The starting design was a 91-residue minibinder that laid its first and third helices against a helical target, annotated as cingulin from Streptococcus.

Target sequence: MQDKIDRINTEILKDQIALEDLEIDHQKKLKVLEEEYNLLEEDFYRIRTIFEQSAEAAHYDADYFNNPDGLATFYKALGDFSEAAETKFFEDRNQLTQKEEAILTDFSRKKGLLEEELNQKYYQRKRYFEEAES

Starting binder: DKRREERDKLFKKLKKILKLLRRIFASSDKKEKEELLEKAADEAKKVQKEAKKSSDDDGDDGVQLFESTLLVAVSFLVKKVIIIFFKKKKK

Helix 1 ran along the target's Ile50, Phe51 and Phe74, with salt bridges toward either end, including those to target Asp43, Arg46 and Asp61. Helix 3 covered the target's Phe81, Ala84 and Lys88. All structures and binding outcomes here were predicted by computer, and none was measured. Each variant was built on and compared with the reference, the best design up to that point. Mutations always refer to the binder.

## Variant 1: position 15

With p.Lys15Leu, in helix 1, computed binding went down. The lysine had rested against target Ile50, and the variant could not be placed reliably. Leucine looks a natural partner for isoleucine, but lysine may have served better by offering both a greasy stem and a solvent-friendly tip.

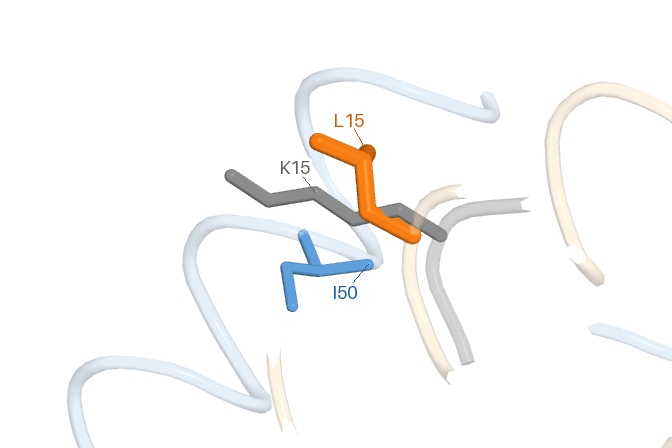
The p.Lys15Leu site beside target Ile50, with the old side chain gray, the new one orange and target residues blue. Here and below, any dashes link polar atoms that lie close in one sampled model; the text follows the consensus of the predictions, so the two can differ.

## Variant 2: position 26

The mutation p.Ala26Leu was predicted to strengthen binding greatly. At the end of helix 1, alanine had only grazed the target. Leucine reached target Ala58, Asp61, Phe65 and Leu71 and made a backbone hydrogen bond to Asn67, apparently filling a largely hydrophobic hollow. This variant became the reference.

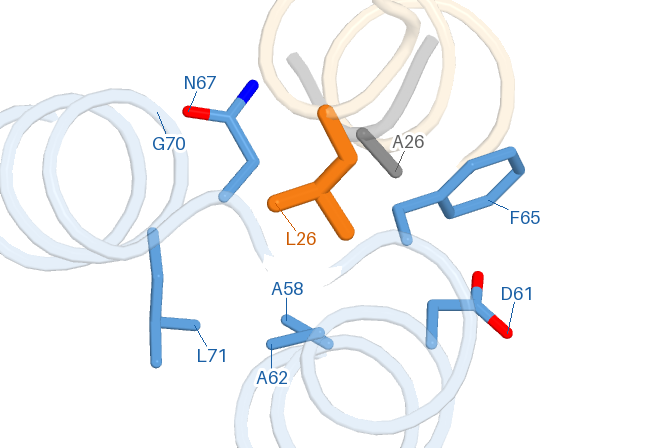
The p.Ala26Leu site with target Ala58, Asp61, Phe65, Asn67 and Leu71.

## Variant 3: positions 3, 15, 22 and 80

Combining p.Arg3Tyr, p.Lys15Phe, p.Arg22Met and p.Lys80Glu sent computed binding sharply down. No trustworthy pose emerged. Binder Arg3 had been peripheral, but Lys15 had touched target Ile50, Arg22 had paired with target Asp61, and Lys80 had lain on target Phe81. Removing four positive charges together left the cause unresolved.

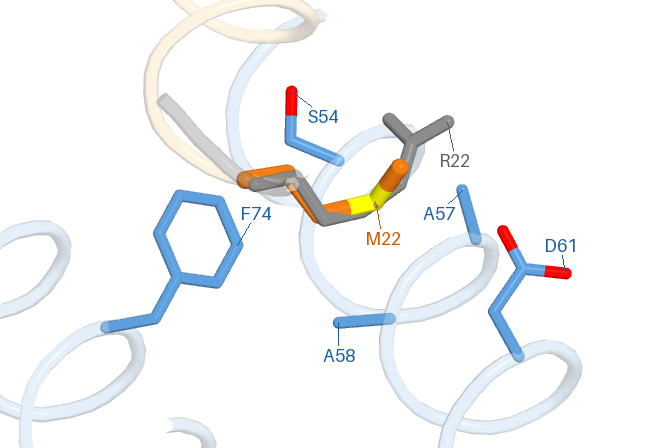
The p.Arg22Met site with target Ala57, Ala58, Asp61 and Phe74.

## Variant 4: positions 8, 23, 67 and 70

A variant carrying p.Asp8Leu, p.Arg23Lys, p.Glu67Arg and p.Leu70Asn underperformed badly in silico. Its placement was uncertain. Leucine could not replace binder Asp8's salt bridge to target Arg46, and polar asparagine was a poor substitute for Leu70 against target Ile47. Either could have contributed, as could a positive charge near target Lys88.

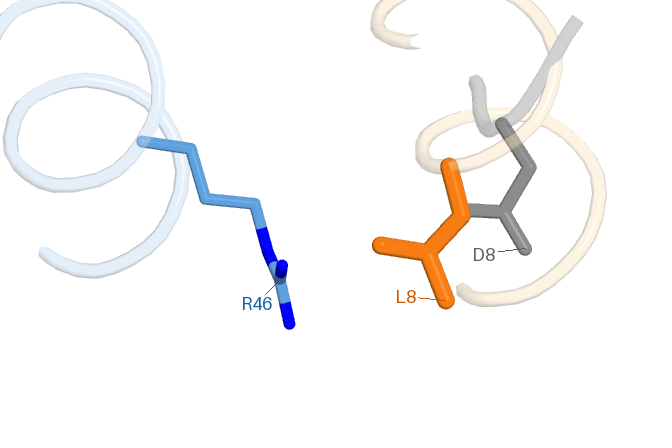
The p.Asp8Leu site facing target Arg46.

## Variant 5: positions 22 and 69

Together, p.Arg22Ser and p.Thr69Ile were predicted to weaken binding. Serine kept contact with target Phe74 but lost Ala57, Ala58 and the Asp61 salt bridge. In helix 3, isoleucine gave up threonine's hydrogen bonds to target Asp92 and its packing on Ala85 and Phe89, meeting only Ile47. That modest gain perhaps failed to cover the losses.

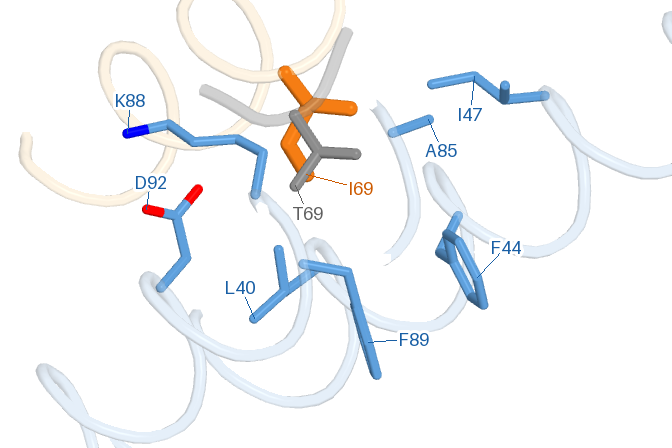
The p.Thr69Ile site with target Ile47, Ala85, Phe89 and Asp92.

## Variant 6: positions 23, 62, 67 and 69

The set p.Arg23Lys, p.Gly62Asn, p.Glu67Val and p.Thr69Val left computed binding about level. The first two positions had scarcely touched the target. The valines gave up hydrogen bonds to target Lys88 and Asp92, while binder Phe66 gained packing on target Phe44, Ile47 and Lys88, possibly in compensation. The reference was kept.

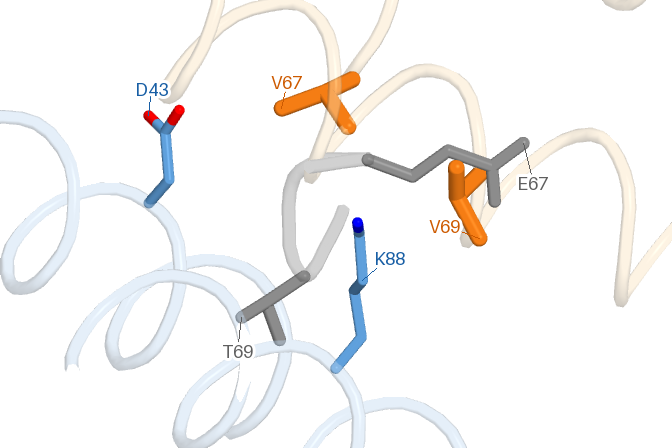
The p.Thr69Val and p.Glu67Val sites with target Asp43 and Lys88, the old binder overlaid on the new pose.

## Variant 7: positions 22 and 69

With p.Arg22Leu and p.Thr69Trp, computed binding fell steeply. The model found no convincing arrangement. Leucine could not pair with target Asp61, and tryptophan may have been too bulky for threonine's place beside target Ala85 and Phe89.

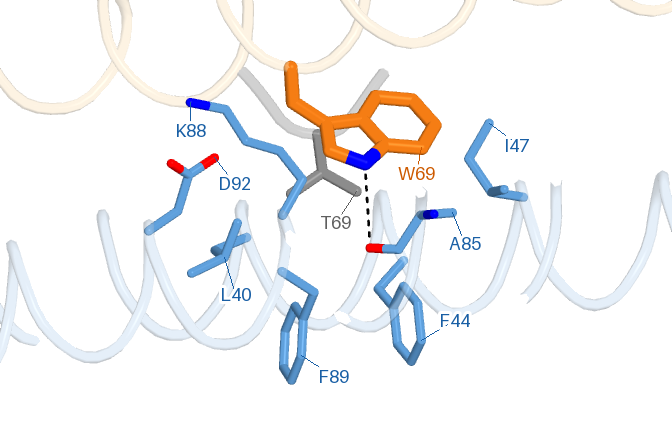
The p.Thr69Trp site with target Ala85, Lys88, Phe89 and Asp92.

## Variant 8: positions 73 and 77

The helix 3 pair p.Ala73Ile and p.Leu77Val outperformed the reference in silico. Alanine had only brushed target Ile47 and Phe51, whereas isoleucine settled against both and against Ala84 and Ala85. Valine kept leucine's contact with target Phe81. Better filling at position 73 was the likelier explanation, though it was not tested alone. Both mutations were carried forward.

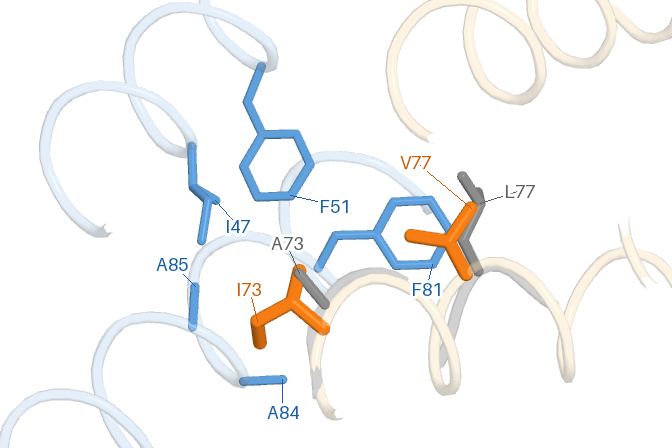
The p.Ala73Ile and p.Leu77Val sites with target Ile47, Phe51, Phe81, Ala84 and Ala85.

## Variant 9: positions 17, 27, 28 and 69

Introducing p.Ile17Leu, p.Ser27Glu, p.Ser28Gln and p.Thr69Ile raised computed binding. Position 17 stayed off the interface. In the loop after helix 1, where the serines had made only glancing contact, Glu27 lay against target Phe65 and Gln28 hydrogen-bonded to the backbone of target Phe65 and Asn66.

Binder Ile69 traded the hydrogen bond to target Asp92 for a broad, mostly hydrophobic seat among Leu40, Phe44, Ile47, Ala85, Lys88 and Phe89. It had reached far less in variant 5, so its fit probably depended on the rest of the binder. All four mutations entered the reference.

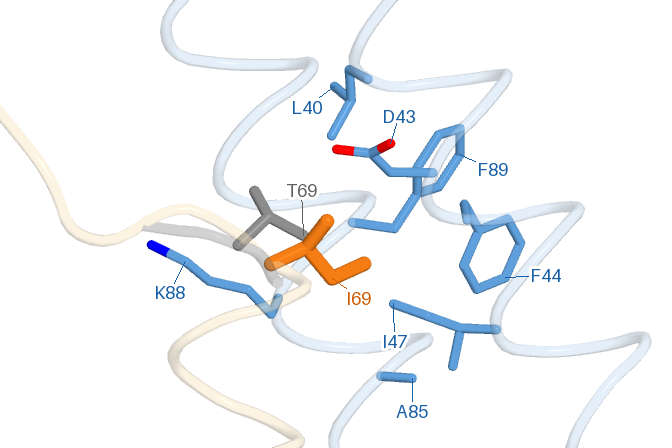
The p.Thr69Ile site with target Leu40, Phe44, Ile47, Ala85, Lys88 and Phe89.

## Variant 10: positions 7, 18, 22 and 67

The combination p.Arg7Asp, p.Leu18Tyr, p.Arg22Phe and p.Glu67Asp was predicted to weaken binding severely. No dependable pose remained. Aspartate replaced the arginine that had paired with target Asp43, inviting repulsion, and tyrosine brought bulk and a hydroxyl to leucine's place on target Phe51 and Phe81. Phenylalanine also ruled out the salt bridge to target Asp61. Their effects could not be separated.

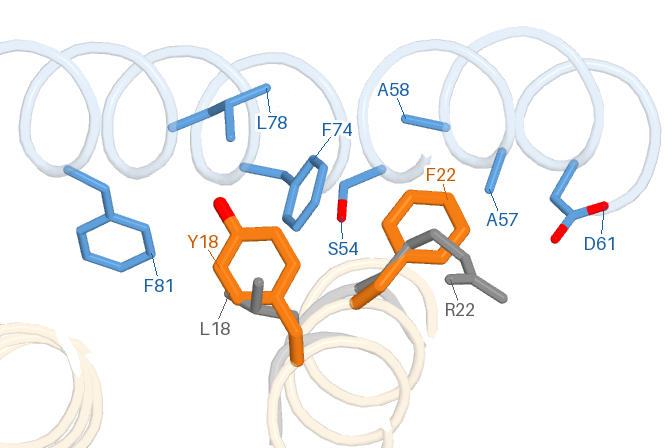
The p.Arg22Phe and p.Leu18Tyr sites with target Asp61, Phe74 and Phe81.

## Variant 11: positions 12, 63, 66 and 80

Computed binding barely moved with p.Lys12Glu, p.Val63Asn, p.Phe66Trp and p.Lys80Phe. Positions 12 and 63 had no lasting target contact before or after. Binder Trp66 lost touch with target Asp92, while Phe80 added target Ala77 to the existing Phe81 contact. These peripheral changes may have been small or offsetting, and none was retained.

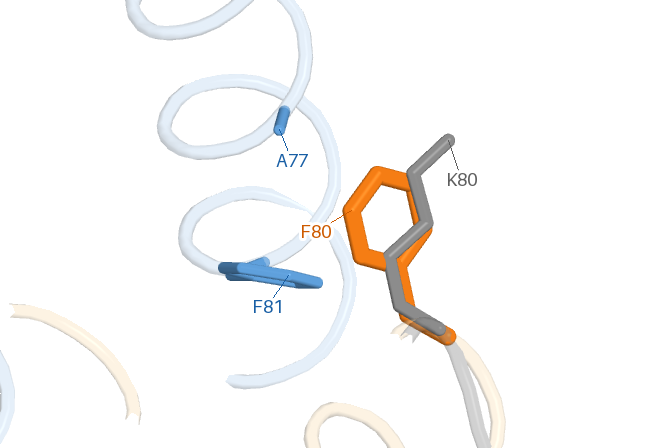
The p.Lys80Phe site with target Ala77 and Phe81.

## Variant 12: positions 69 and 77

Pairing p.Ile69Val with p.Val77Ser produced a large drop in computed binding. Valine, one carbon shorter, kept only target Ala85 and Lys88 from isoleucine's broad seat. Serine still touched target Phe81 but offered the ring a polar hydroxyl. Both changes plausibly eroded the hydrophobic face of helix 3.

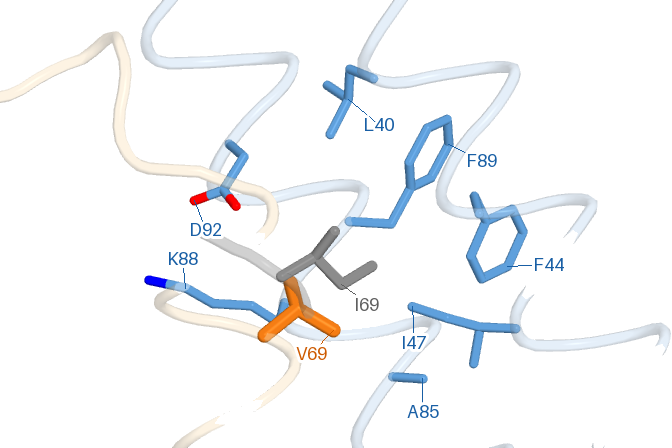
The p.Ile69Val site with target Leu40, Phe44, Ile47, Ala85, Lys88 and Phe89.

## Variant 13: positions 7 and 64

The variant with p.Arg7Lys and p.Gln64Pro underperformed in silico. Lysine preserved the salt bridge to target Asp43 and avoided arginine's close approach to target Arg46, but lost contact with Leu39. Proline barely reached the target and may have reshaped its loop, where binder Glu67 lost its backbone hydrogen bond to target Lys88.

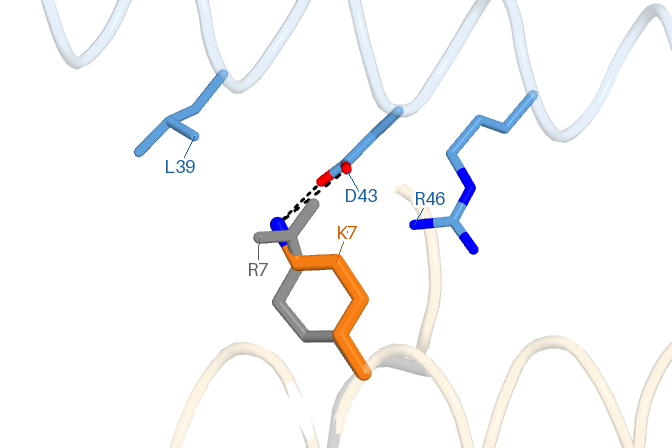
The p.Arg7Lys site with target Leu39, Asp43 and Arg46.

## Variant 14: positions 22, 69, 72 and 91

With p.Arg22Gly, p.Ile69Val, p.Val72Ser and p.Lys91Gln, computed binding declined. The binder shifted on the target. Glycine shed nearly all of arginine's contacts, Val69 met only target Ile47, Phe51 and Ala85, and position 72 moved from target Lys88 to Phe81. Position 91 remained clear of the interface. Shrinking three contact residues probably loosened the fit.

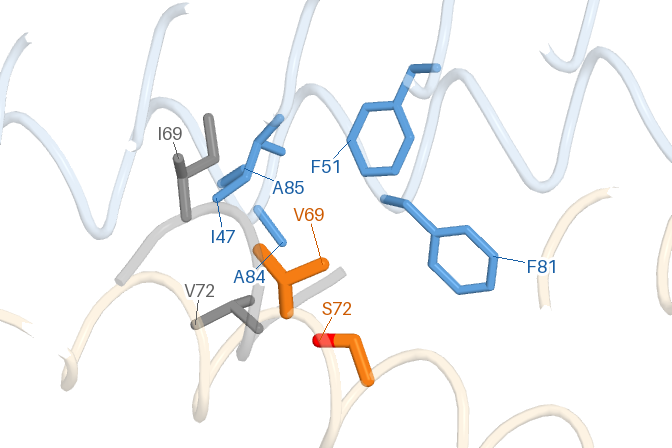
The p.Ile69Val and p.Val72Ser sites with target Ile47, Phe51, Phe81 and Ala85, the old binder overlaid on the new pose.

## Variant 15: positions 28 and 69

The mutations p.Gln28Lys and p.Ile69Val were predicted to weaken binding. Lysine still hydrogen-bonded to the backbone of target Asn66, but no longer to Phe65. Valine touched only target Lys88. Every variant that shortened Ile69 had underperformed, suggesting that its reach mattered, although other mutations always came with it.

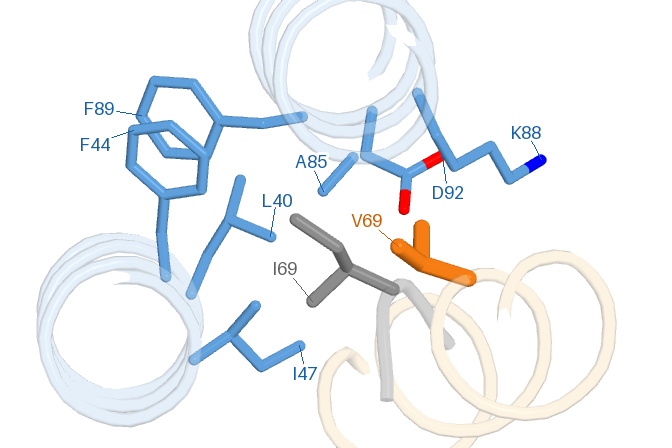
The p.Ile69Val site with target Leu40, Phe44, Ile47, Lys88 and Phe89.

## Variant 16: position 23

On its own, p.Arg23Lys made no appreciable difference to computed binding. Neither side chain engaged the target steadily from this spot in helix 1, and the charge was conserved. The reference stood.

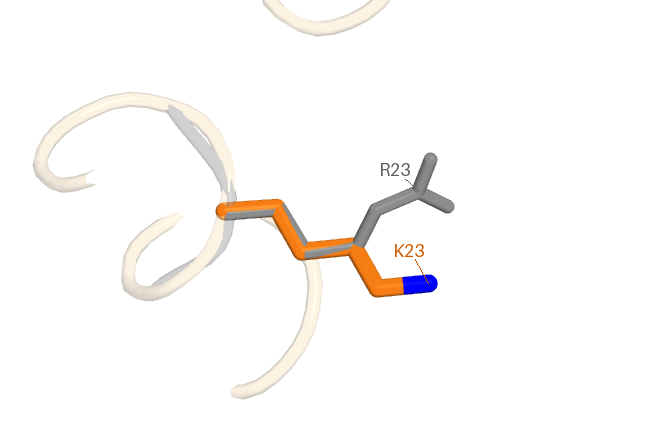
The p.Arg23Lys site, with no target residue near enough to be drawn.

## Variant 17: positions 22 and 72

A variant with p.Arg22Ser and p.Val72His matched the reference in silico, without replacing it. Serine again kept only target Phe74, while histidine took over valine's contact with target Lys88. The salt bridge to target Asp61 thus appeared dispensable here, a caution against blaming earlier declines on position 22 alone.

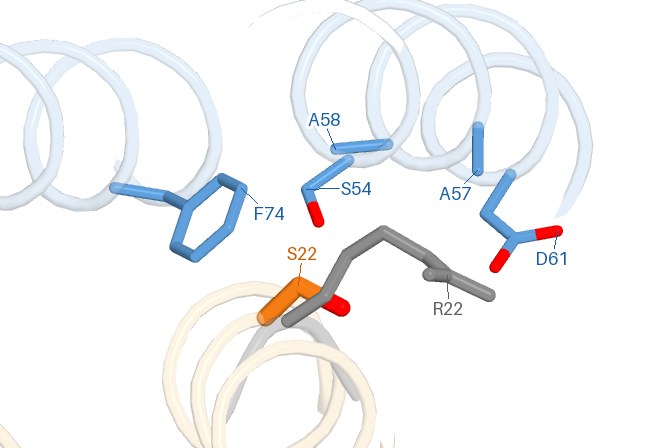
The p.Arg22Ser site with target Ala57, Ala58, Asp61 and Phe74.

## Variant 18: position 21

The single mutation p.Leu21Lys drove computed binding far down. This helix 1 leucine had nestled against target Phe74 and Phe81, and without it no reliable pose was found. The likely cost was burying a charge against aromatic rings where a nonpolar side chain had fitted.

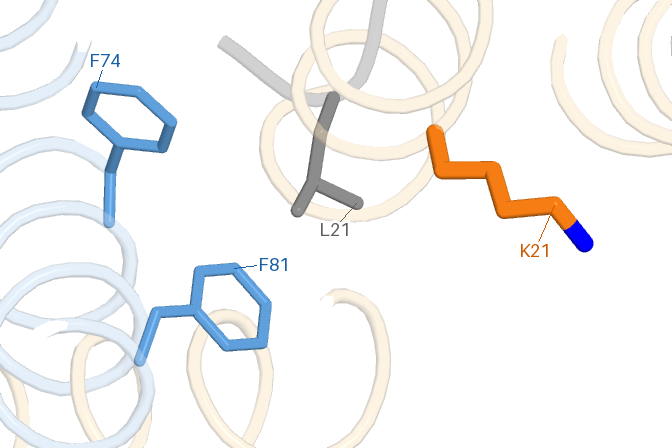
The p.Leu21Lys site with target Phe74 and Phe81, the variant overlaid on the reference pose.

## What the predictions favored

Variant 9 was the best design overall, with a confidently modelled interface and far stronger predicted binding than the start. It carried p.Ile17Leu, p.Ala26Leu, p.Ser27Glu, p.Ser28Gln, p.Thr69Ile, p.Ala73Ile and p.Leu77Val.

Final binder: DKRREERDKLFKKLKKLLKLLRRIFLEQDKKEKEELLEKAADEAKKVQKEAKKSSDDDGDDGVQLFESILLVIVSFVVKKVIIIFFKKKKK

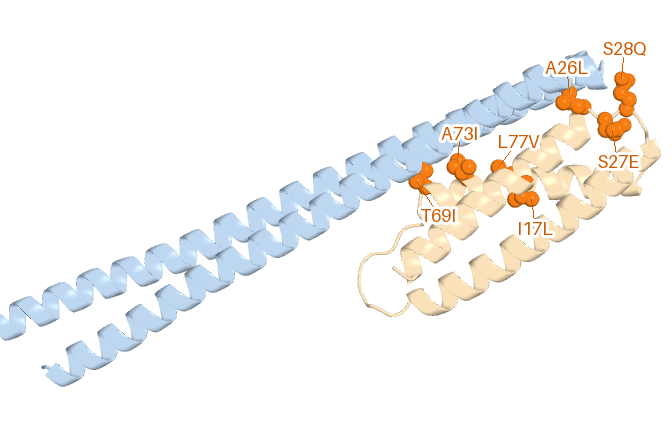
The final complex, with the target pale blue, the binder pale orange and side chains that differ from the start as orange spheres.

The predictions favored medium-sized aliphatic side chains along the target's hydrophobic stripe. Single mutations gave the clearest support to binder Leu26, beside target Phe65 and Leu71, and binder Leu21, on target Phe74 and Phe81. Combined mutations pointed to isoleucine at binder positions 69 and 73, around target Ile47 and Ala85. Binder Phe11, Leu18, Phe25, Leu70, Phe76 and Val77 completed the nonpolar face.

At the rim, the favored design kept binder Arg7 and Asp8 opposite target Asp43 and Arg46, Lys15 over target Ile50, and Gln28 as a hydrogen-bond partner for the target's loop. Binder positions 22, 23 and 80 each tolerated a substitution in at least one setting. The predictions argued against a charge at position 21 and leucine at 15 and, less directly, against valine or tryptophan at 69, polar residues at 70 and 77, and removal of the salt bridges at 7 and 8.